The target is a bacterial HIT domain-containing protein. Its binding site is largely helical, with one stretch running into a loop and a second helix alongside, and it mixes charged, polar and hydrophobic side chains.

Target sequence: MENRDCFYCSKDQALESLMIEITKLNVSTLYLNKDQTHKGRCIIAFDRHVRELFQLKQEERYYFIEDISNVAKVLDQLFHPDKINFAIYGDLVSHLHIHVVPKVKDSPEWGEAFVNSPKSKKYLSQKNYDDLIHEIKIGLKQGGILNGLT

The binder is an antibody Fv, which starts as: VH: EVQLVESGGGVVQPGRSLRLSCAASGFTFSDYYMHWVRQAPGKGPEWVAVISAKFGITHSADSVKGRFTISRDNSFNTLYLQMNSLGPEDTAVYYCARPDDTRPGAGSPNLLAFWGQGTLVTVSS VL: QSVLTQPPSVSGAPGQRVTISCTGSSSNIGAGDGVHWYQQLPGRAPKLLIFDNNKRPSGVPDRFSGSKSGTSASLAITGLQTEDEAYYYCQSYDDDLKEVVFGGGTKVTVL

Predicted complex (target, then binder):
């Protein structure tokens, strides 16, 4: 079900200002966060417009968790973080999405929740975004997640 | 055919530096993670470092962290290992290795399907 | 010492079966990543023999087989032949160390 006021549904300039689509997954879409203050931060948005985890059908929940787990494994093998943090919010954007954030012990936020909206943002060049996206796709292909991609 | 050829090994004194190279051919080098693995005489292999394909993200074993730097030049199809502050414990044959990602469902950057013949580094007074 | 433990040697007569154990922990073999095996002939680089616990690359005879249970893995060689005399190494990924880890190796001797 599509909602015109939701930028995940409309895929408008508001979405494009925040993140870059990497690829479609089983039941969700993977995005690279443009602010890379937390290196490797990705967002996984459920494909249809639902607000809460408990509104998913049983099979949708299963494949949503599989999508999240598969992306997290790729990020673990790419960045070798000390931990992956996961956060579902939705106060301002109710469309179900999850942040997937690699964390290292040297981070000032180790032991605490990561800062969701850092005051000092870190952007990459377009070439570096393109290379990082390609790298994540290579990792997903090696895991068998993107079978059938051309 | 996948070919990996290491070079740059030799005899060096403790505390010195050495740079290894691995020339790659027979595949699209820039699509693959690449590894260095070493093997001391009479011992099993020891993983040293990995570098991602395009973005160049690196990770090294704790035993070499801060002393060894893995790098690559995708325009010359070459993998490098810069080794600083060498000690006798670094004496080994050094191999470059490539993962195999052509097998269905096998998708691990840590499956080392292709190895070069290695280059010997001896750290001796 | 090596993170993964293998016996230093095993031996068998031609035609016999030998097995090589590879003992790890919950952070490596027990963490769910596949175990790989390598054969190393004298003076040669290691060569992939078994991947993802029990799968054979093209060109590897079916007398080589692998298995994994809990925190341990095993390589079996049936119909042992003189050319099987070599060193054999297991490999896993250790999720605590964030490193690829190998066993110390097992020399197979054909009597």
């Amino acid at each position: 079900m599509e909602n015109r006021d939701c930028f995940y549904c409309s895929k408008d300039q508001a979405l494009e200002s925040l993140m870059i689509e990497i690829t479609k997954l089983n039941v969700s879409t993977l995005y690279l966060n443009k602010d890379q203050t937390h290196k490797g931060r990705c967002i996984i948005a459920f494909d249809r417009h639902v607000r809460e985890l408990f509104q998913l059908k049983q099979e949708e929940r299963y494949y949503f968790i599989e999508d999240i787990s598969n992306v997290a494994k790729v990020l673990d093998q790419l960045f070798h973080p000390d931990k992956i943090n996961f956060a579902i919010y939705g106060d301002l954007v109710s469309h179900l999405h999850i942040h997937v954030v690699p964390k290292v012990k040297d981070s000032p936020e180790w032991g605490e929740a990561f800062v969701n909206s850092p005051k000092s943002k870190k952007y990459l060049s377009q070439k570096n975004y393109d290379d990082l996206i390609h790298e994540i796709k290579i990792g997903l292909k090696q895991g068998g997640i993107l079978n059938g991609l051309t | 055919e996948v070919q990996l050829v290491e070079s740059g090994g030799g005899v060096v004194q403790p505390g010195r530096s050495l740079r290894l190279s691995c020339a790659a051919s027979g595949f699209t080098f820039s699509d693959y993670y690449m590894h260095w693995v070493r093997q001391a005489p009479g011992k099993g292999p020891e993983w040293v470092a990995v570098i991602s394909a395009k973005f160049g993200i690196t990770h090294s074993a704790d035993s070499v962290k801060g002393r060894f730097t893995i790098s690559r030049d995708n325009s010359f199809n070459t993998l490098y290992l810069q080794m600083n502050s060498l000690g006798p414990e670094d004496t080994a044959v050094y191999y470059c290795a490539r993962p195999d990602d052509t097998r269905p469902g096998a998708g691990s950057p840590n499956l080392l399907a292709f190895w070069g013949q290695g280059t010997l580094v001896t750290v001796s007074s | 010492q090596s993170v993964l433990t293998q016996p230093p040697s095993v031996s068998g007569a031609p035609g016999q079966r030998v097995t090589i154990s590879c003992t790890g922990s919950s952070s490596n073999i027990g963490a769910g990543d596949g175990v790989h095996w390598y054969q190393q002939l004298p003076g040669r680089a290691p060569k992939l023999l078994i991947f993802d616990n029990n799968k054979r690359p093209s060109g590897v005879p079916d007398r080589f087989s692998g298995s994994k249970s809990g925190t341990s893995a095993s390589l079996a060689i049936t119909g042992l032949q003189t050319e099987d005399e070599a060193y054999y190494y297991c490999q896993s990924y250790d999720d605590d160390l964030k490193e690829v880890v190998f066993g110390g190796g097992t020399k197979v001797t054909v009597l």

Numbering is sequential along each chain. Binder residues are marked heavy or light, and all others belong to the target. None of these binders has been made or tested, so every structure and outcome is computed.

At the outset, heavy CDR-H2 lies against the target's second helix around E135, and CDR-H3 reaches Q77 and Q142. The light chain meets K73, D76, Q77 and H80. Each trial modifies the working design, the best so far, and is compared with it.

Trial 1 makes the swap heavy S52L. The predicted verdict is a large loss. The serine hydrogen-bonds to E135 and rests against it, whereas the leucine variant has no reliable docked position. Leucine is bulkier and lacks a hydroxyl, so it probably both crowds the glutamate and deprives it of a partner.

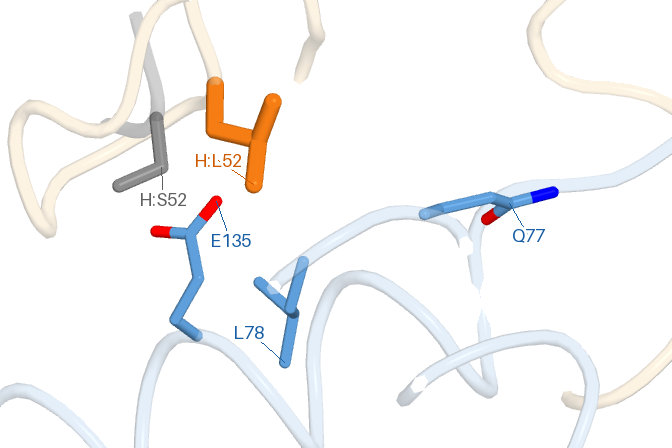
Heavy S52L near target Q77, L78 and E135, with the old side chain gray, the new one orange and target residues blue. Only one of the repeated predictions is pictured each time, with dashes for its possible hydrogen bonds; only those that persist from model to model count as bonds in the text.

Trial 2 combines heavy D31F, Y33N and A53R. This variant is predicted to bind far worse. Heavy D31 and Y33 only graze the target, while the backbone of heavy A53 hydrogen-bonds to E135. No convincing complex forms after the swaps. Arginine might complement a glutamate in charge, but it may be too long here, and the other two swaps could share the blame.

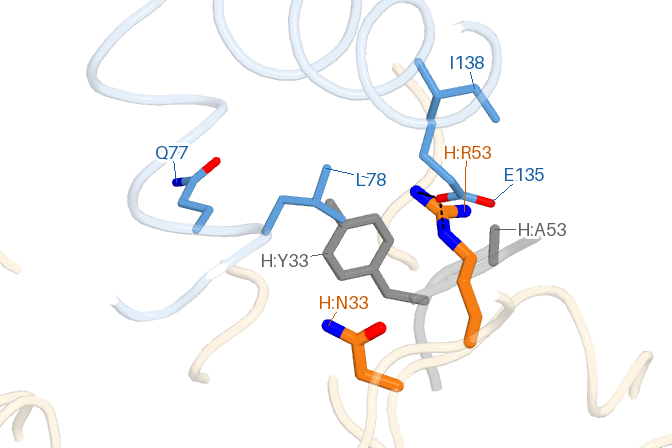
Heavy A53R and Y33N near target Q77, L78, E135 and I138.

Trial 3 introduces heavy D101N, which improves predicted binding. The aspartate lies against Q142, yet the asparagine makes no lasting contact, so the contacts do not explain the gain. Removing a negative charge from CDR-H3 may help indirectly. This variant becomes the working design.

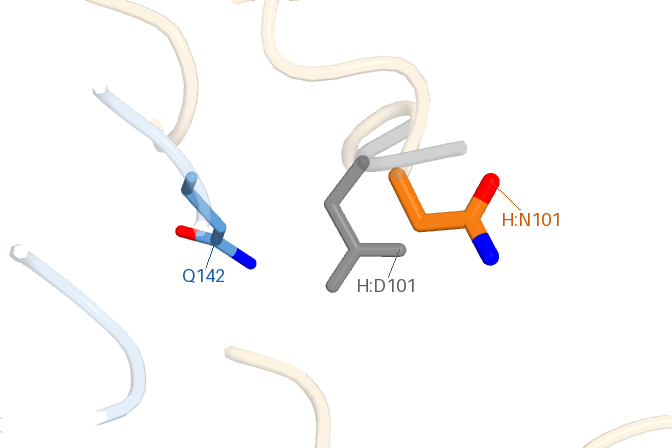
Heavy D101N near target Q142.

With heavy P104G, trial 4 is expected to bind about as well as before. The proline has no steady contact, and the glycine merely brushes Q142. The binder shifts and light Y93 gains contact with Q77, but without net benefit, so the proline stays.

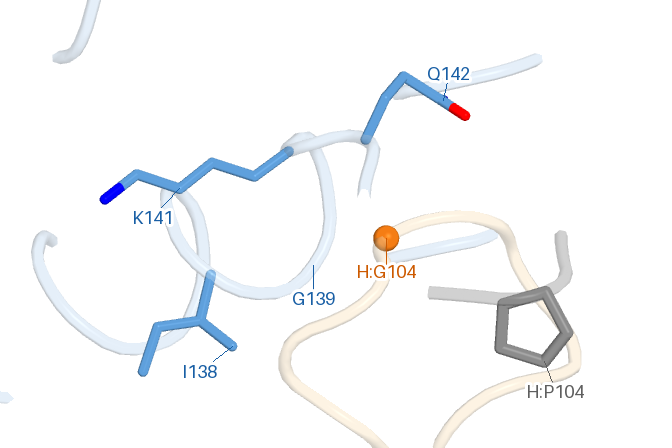
Heavy P104G near target I138, G139, K141 and Q142, with the old binder laid onto the new pose.

Trial 5 brings together heavy A53E, G56R and G105N. The computed result is a large loss. Heavy A53 had bonded to E135 through its backbone, and the two glycines had skimmed E135 and Q142, respectively. Now the binder cannot be placed with confidence. Setting one glutamate beside another could cause repulsion, although replacing the glycines could also strain the loops.

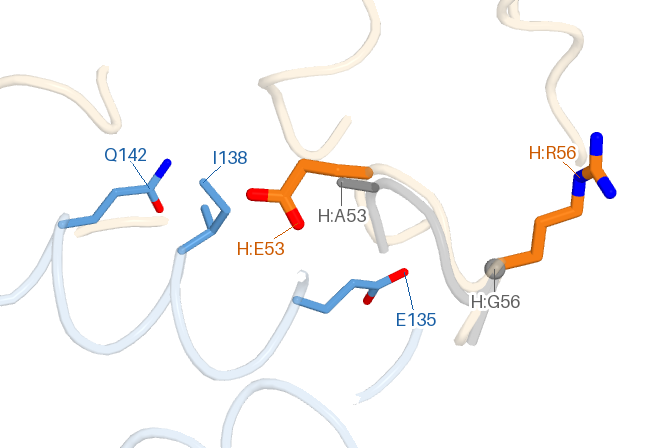
Heavy A53E and G56R near target E135, I138 and Q142.

Trial 6 tests heavy S52A, A53V and S108G. The variant is predicted to bind much less well, and again has no dependable pose. Alanine removes the hydroxyl that bonds to E135, valine adds a branch next door, and heavy S108 had hardly touched Q142. Both replacements of heavy S52 so far lack its hydroxyl, which suggests that this group matters.

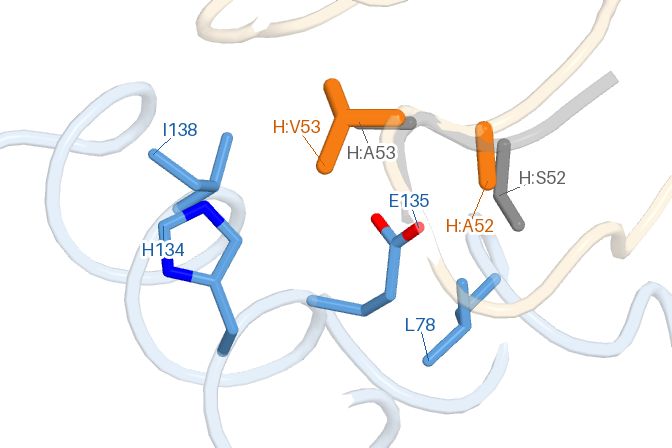
Heavy A53V and S52A near target L78, H134, E135 and I138.

Trial 7 introduces heavy K54R, heavy P99I and light D33N, which together improve predicted binding. Like the lysine, the arginine lies against D131 and H134 and bonds to E135 through its backbone. Heavy I99 grazes I138, where proline had no steady contact. Light D33 had only a faint contact with K73 in the working design, and the asparagine hydrogen-bonds to it.

The binder also shifts. Heavy Y33 now packs against L78 and E135 and bonds to the E135 backbone, while heavy D31 loses a hydrogen bond to H134 and heavy P109 leaves Q77. The better-seated tyrosine may underlie the gain, but no single swap can be credited. All three carry forward.

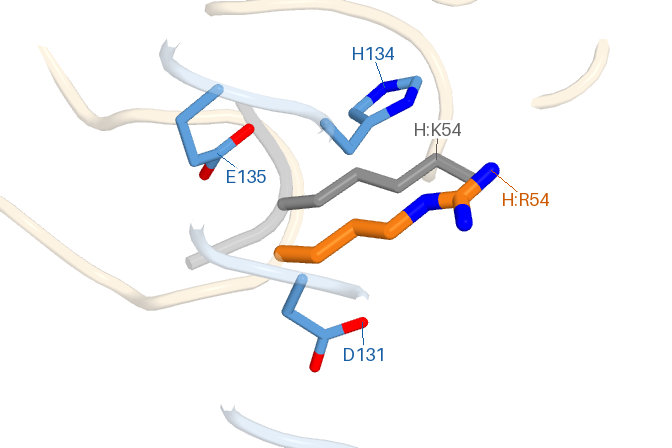
Heavy K54R near target D131, H134 and E135.

With heavy R54S, trial 8 is expected to bind far more weakly. Serine keeps the D131 contact and the backbone bond to E135, and even adds a hydrogen bond to E135. However, it no longer reaches H134, and as the binder shifts, heavy Y33 loses its hold on L78 and E135. A long, positive side chain seems to suit this acidic surface better than one extra hydrogen bond does.

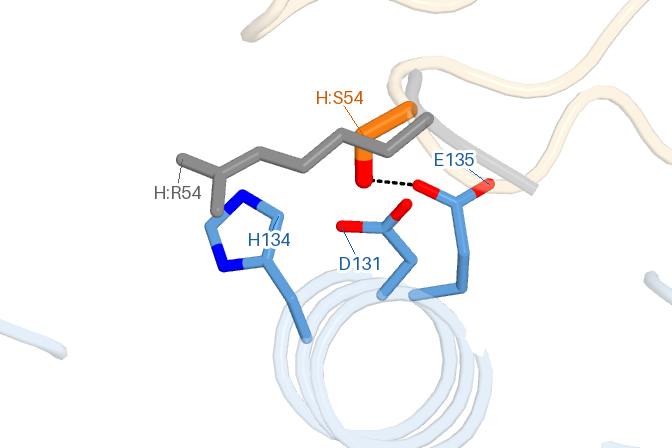
Heavy R54S near target D131, H134 and E135.

Trial 9 combines heavy A53M, heavy I57Q and light K98Y. The prediction is a large loss, with no trustworthy pose. Light K98 had formed a salt bridge with D76, rested on H80 and bonded to the P81 backbone, and tyrosine cannot supply its charge. Glutamine puts a polar group where heavy I57 met the hydrophobic L78 and F79, and methionine adds bulk near E135. Any of these could be responsible.

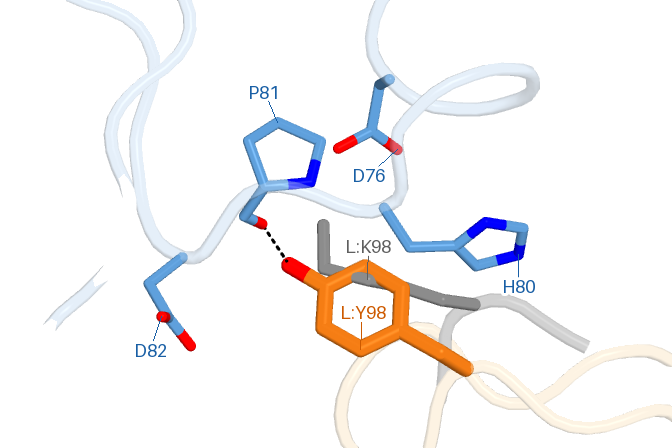
Light K98Y near target D76, H80, P81 and D82.

Trial 10 tests heavy F55Y, heavy G56Y and light D52N. This variant is predicted to bind better. Heavy Y55 keeps the phenylalanine's contacts with L124, N128, D131, L132 and E135, including the backbone bond to E135. Heavy Y56, like the glycine, just skims E135, and light position 52 has no steady contact in either form. The pose shifts, but the contacts offer no clear reason for the gain. All three swaps join the working design.

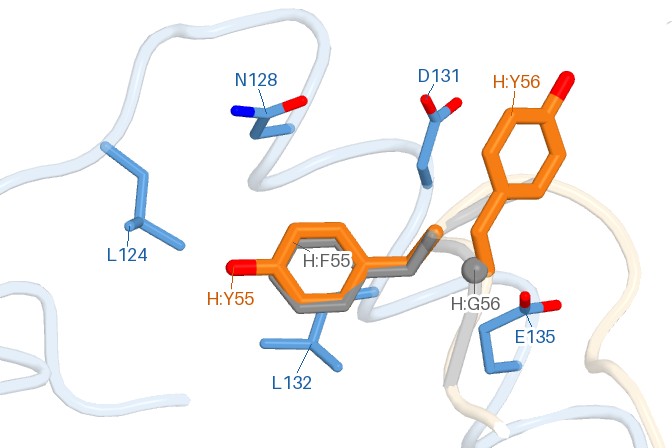
Heavy F55Y and G56Y near target L124, N128, D131, L132 and E135.

Trial 11 introduces heavy Y55F, heavy Y56D and light N33S, which severely impair predicted binding. No reliable complex emerges. Phenylalanine served at heavy position 55 in earlier designs, so suspicion falls on the other swaps. Aspartate brings negative charge near E135, and serine may be too short to keep light N33's bond to K73.

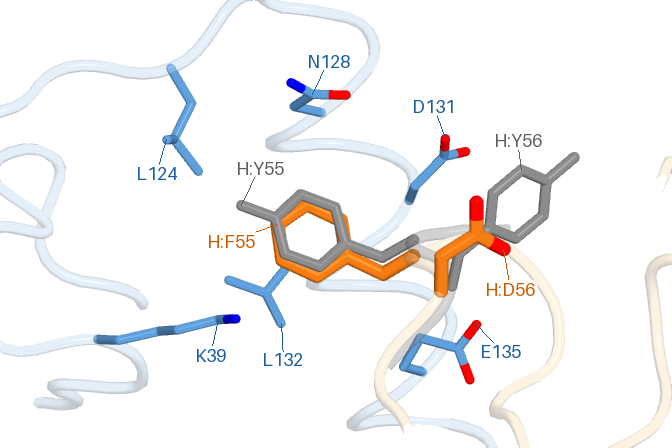
Heavy Y55F and Y56D near target K39, L124, N128, D131, L132 and E135.

With heavy S30N, D31H and Y33T, trial 12 is expected to bind less well. The first two positions touch the target only lightly, before and after. Threonine, however, loses the tyrosine's packing against L78, E135 and I138 and its bond to the E135 backbone. Heavy P109 regains Q77, but this apparently cannot compensate for the missing ring.

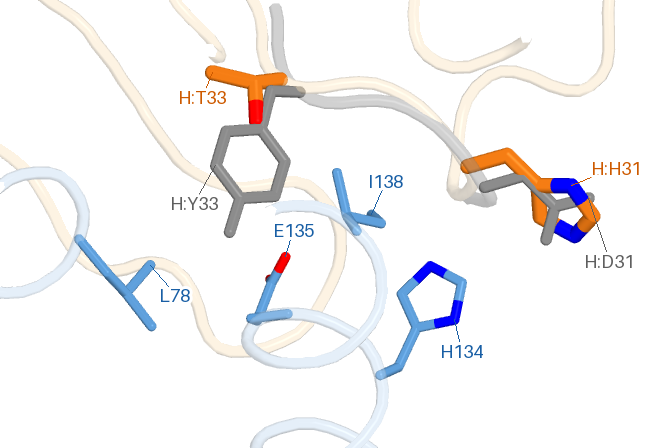
Heavy Y33T and D31H near target L78, H134, E135 and I138.

Trial 13 combines heavy A53G, R54K and G107P. The computed verdict is a large loss. Glycine and lysine preserve their predecessors' contacts, but heavy Y33 stops packing against E135. Proline has no backbone NH, and the main-chain hydrogen bond between heavy G107 and Q142 disappears. Heavy A106 picks up contact with Q142 and a backbone bond to G143, which suggests that the loop settles into a different, less favorable arrangement.

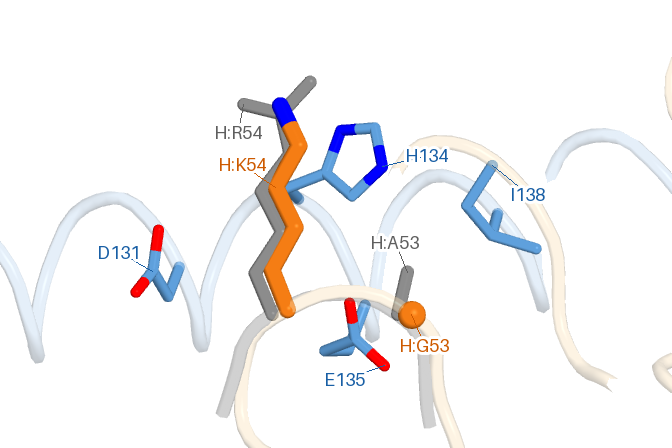
Heavy R54K and A53G near target D131, H134, E135 and I138.

Trial 14 tests heavy S52N, R54F and I57W. The variant is predicted to bind far worse and cannot be docked convincingly. Asparagine can donate hydrogen bonds but may not fit where serine meets E135. Phenylalanine removes the positive charge near D131, and tryptophan may overfill the space beside L78 and F79. These effects cannot be separated.

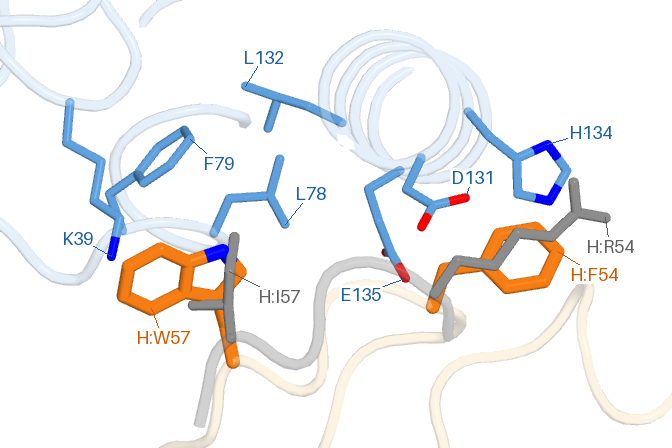
Heavy I57W and R54F near target K39, L78, F79, D131, L132, H134 and E135.

Trial 15 introduces heavy I57T, G107M and S108N, which greatly weaken predicted binding. Threonine keeps contact with L78 and F79 and adds a hydrogen bond to the L78 backbone, while heavy position 108 still only brushes Q142. Methionine rests against Q142 but loses the glycine's main-chain bond, and heavy Y33 lets go of L78 and E135. The lost contacts probably outweigh the new ones.

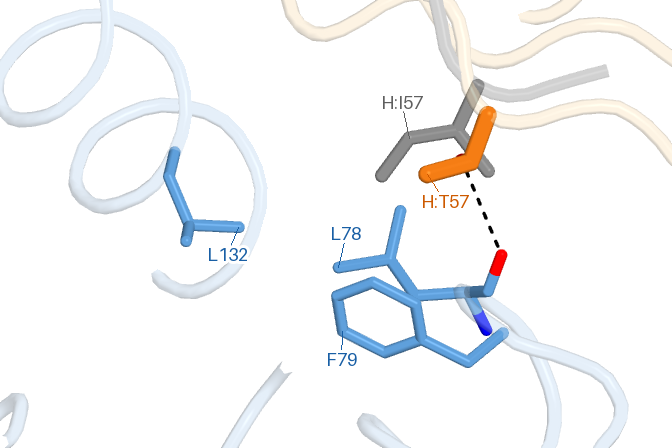
Heavy I57T near target L78, F79 and L132.

The best design is therefore the one from trial 10, carrying heavy K54R, F55Y, G56Y, P99I and D101N with light D33N and D52N. It is predicted to bind far better than the starting antibody, and its interface is modelled with confidence.

Final sequence: VH: EVQLVESGGGVVQPGRSLRLSCAASGFTFSDYYMHWVRQAPGKGPEWVAVISARYYITHSADSVKGRFTISRDNSFNTLYLQMNSLGPEDTAVYYCARIDNTRPGAGSPNLLAFWGQGTLVTVSS VL: QSVLTQPPSVSGAPGQRVTISCTGSSSNIGAGNGVHWYQQLPGRAPKLLIFNNNKRPSGVPDRFSGSKSGTSASLAITGLQTEDEAYYYCQSYDDDLKEVVFGGGTKVTVL

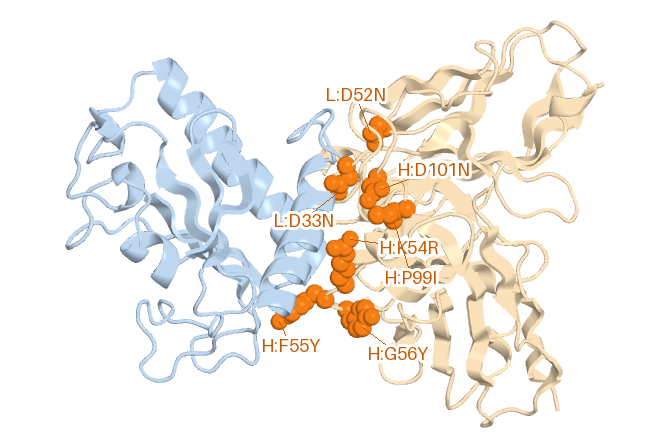
The final complex, with the target pale blue, the binder pale orange and side chains that differ from the start as orange spheres.

The predictions favor a binder built around the target's E135. It is held by a small hydroxyl side chain at heavy 52 and by the backbone of heavy 53 to 55, with alanine preferred at 53. Heavy 54 suits a long, positive residue across D131 and H134, and heavy 55 an aromatic ring against L124 and L132. Tyrosine at heavy 33 spans L78, E135 and I138, while isoleucine at heavy 57 covers L78 and F79. Glycine at heavy 107 allows a main-chain bond to Q142. On the light chain, the favored design offers asparagine at 33 to K73 and lysine at 98 to D76.

The predictions argue against bulk at heavy 52 or 53, negative charge near E135, and giving up the heavy Y33 packing or the heavy G107 bond for a new contact elsewhere. The evidence is firmest for heavy S52 and R54, whose importance single swaps isolate, and for neutral asparagine over aspartate at heavy 101. The other preferences are inferred from swaps made together.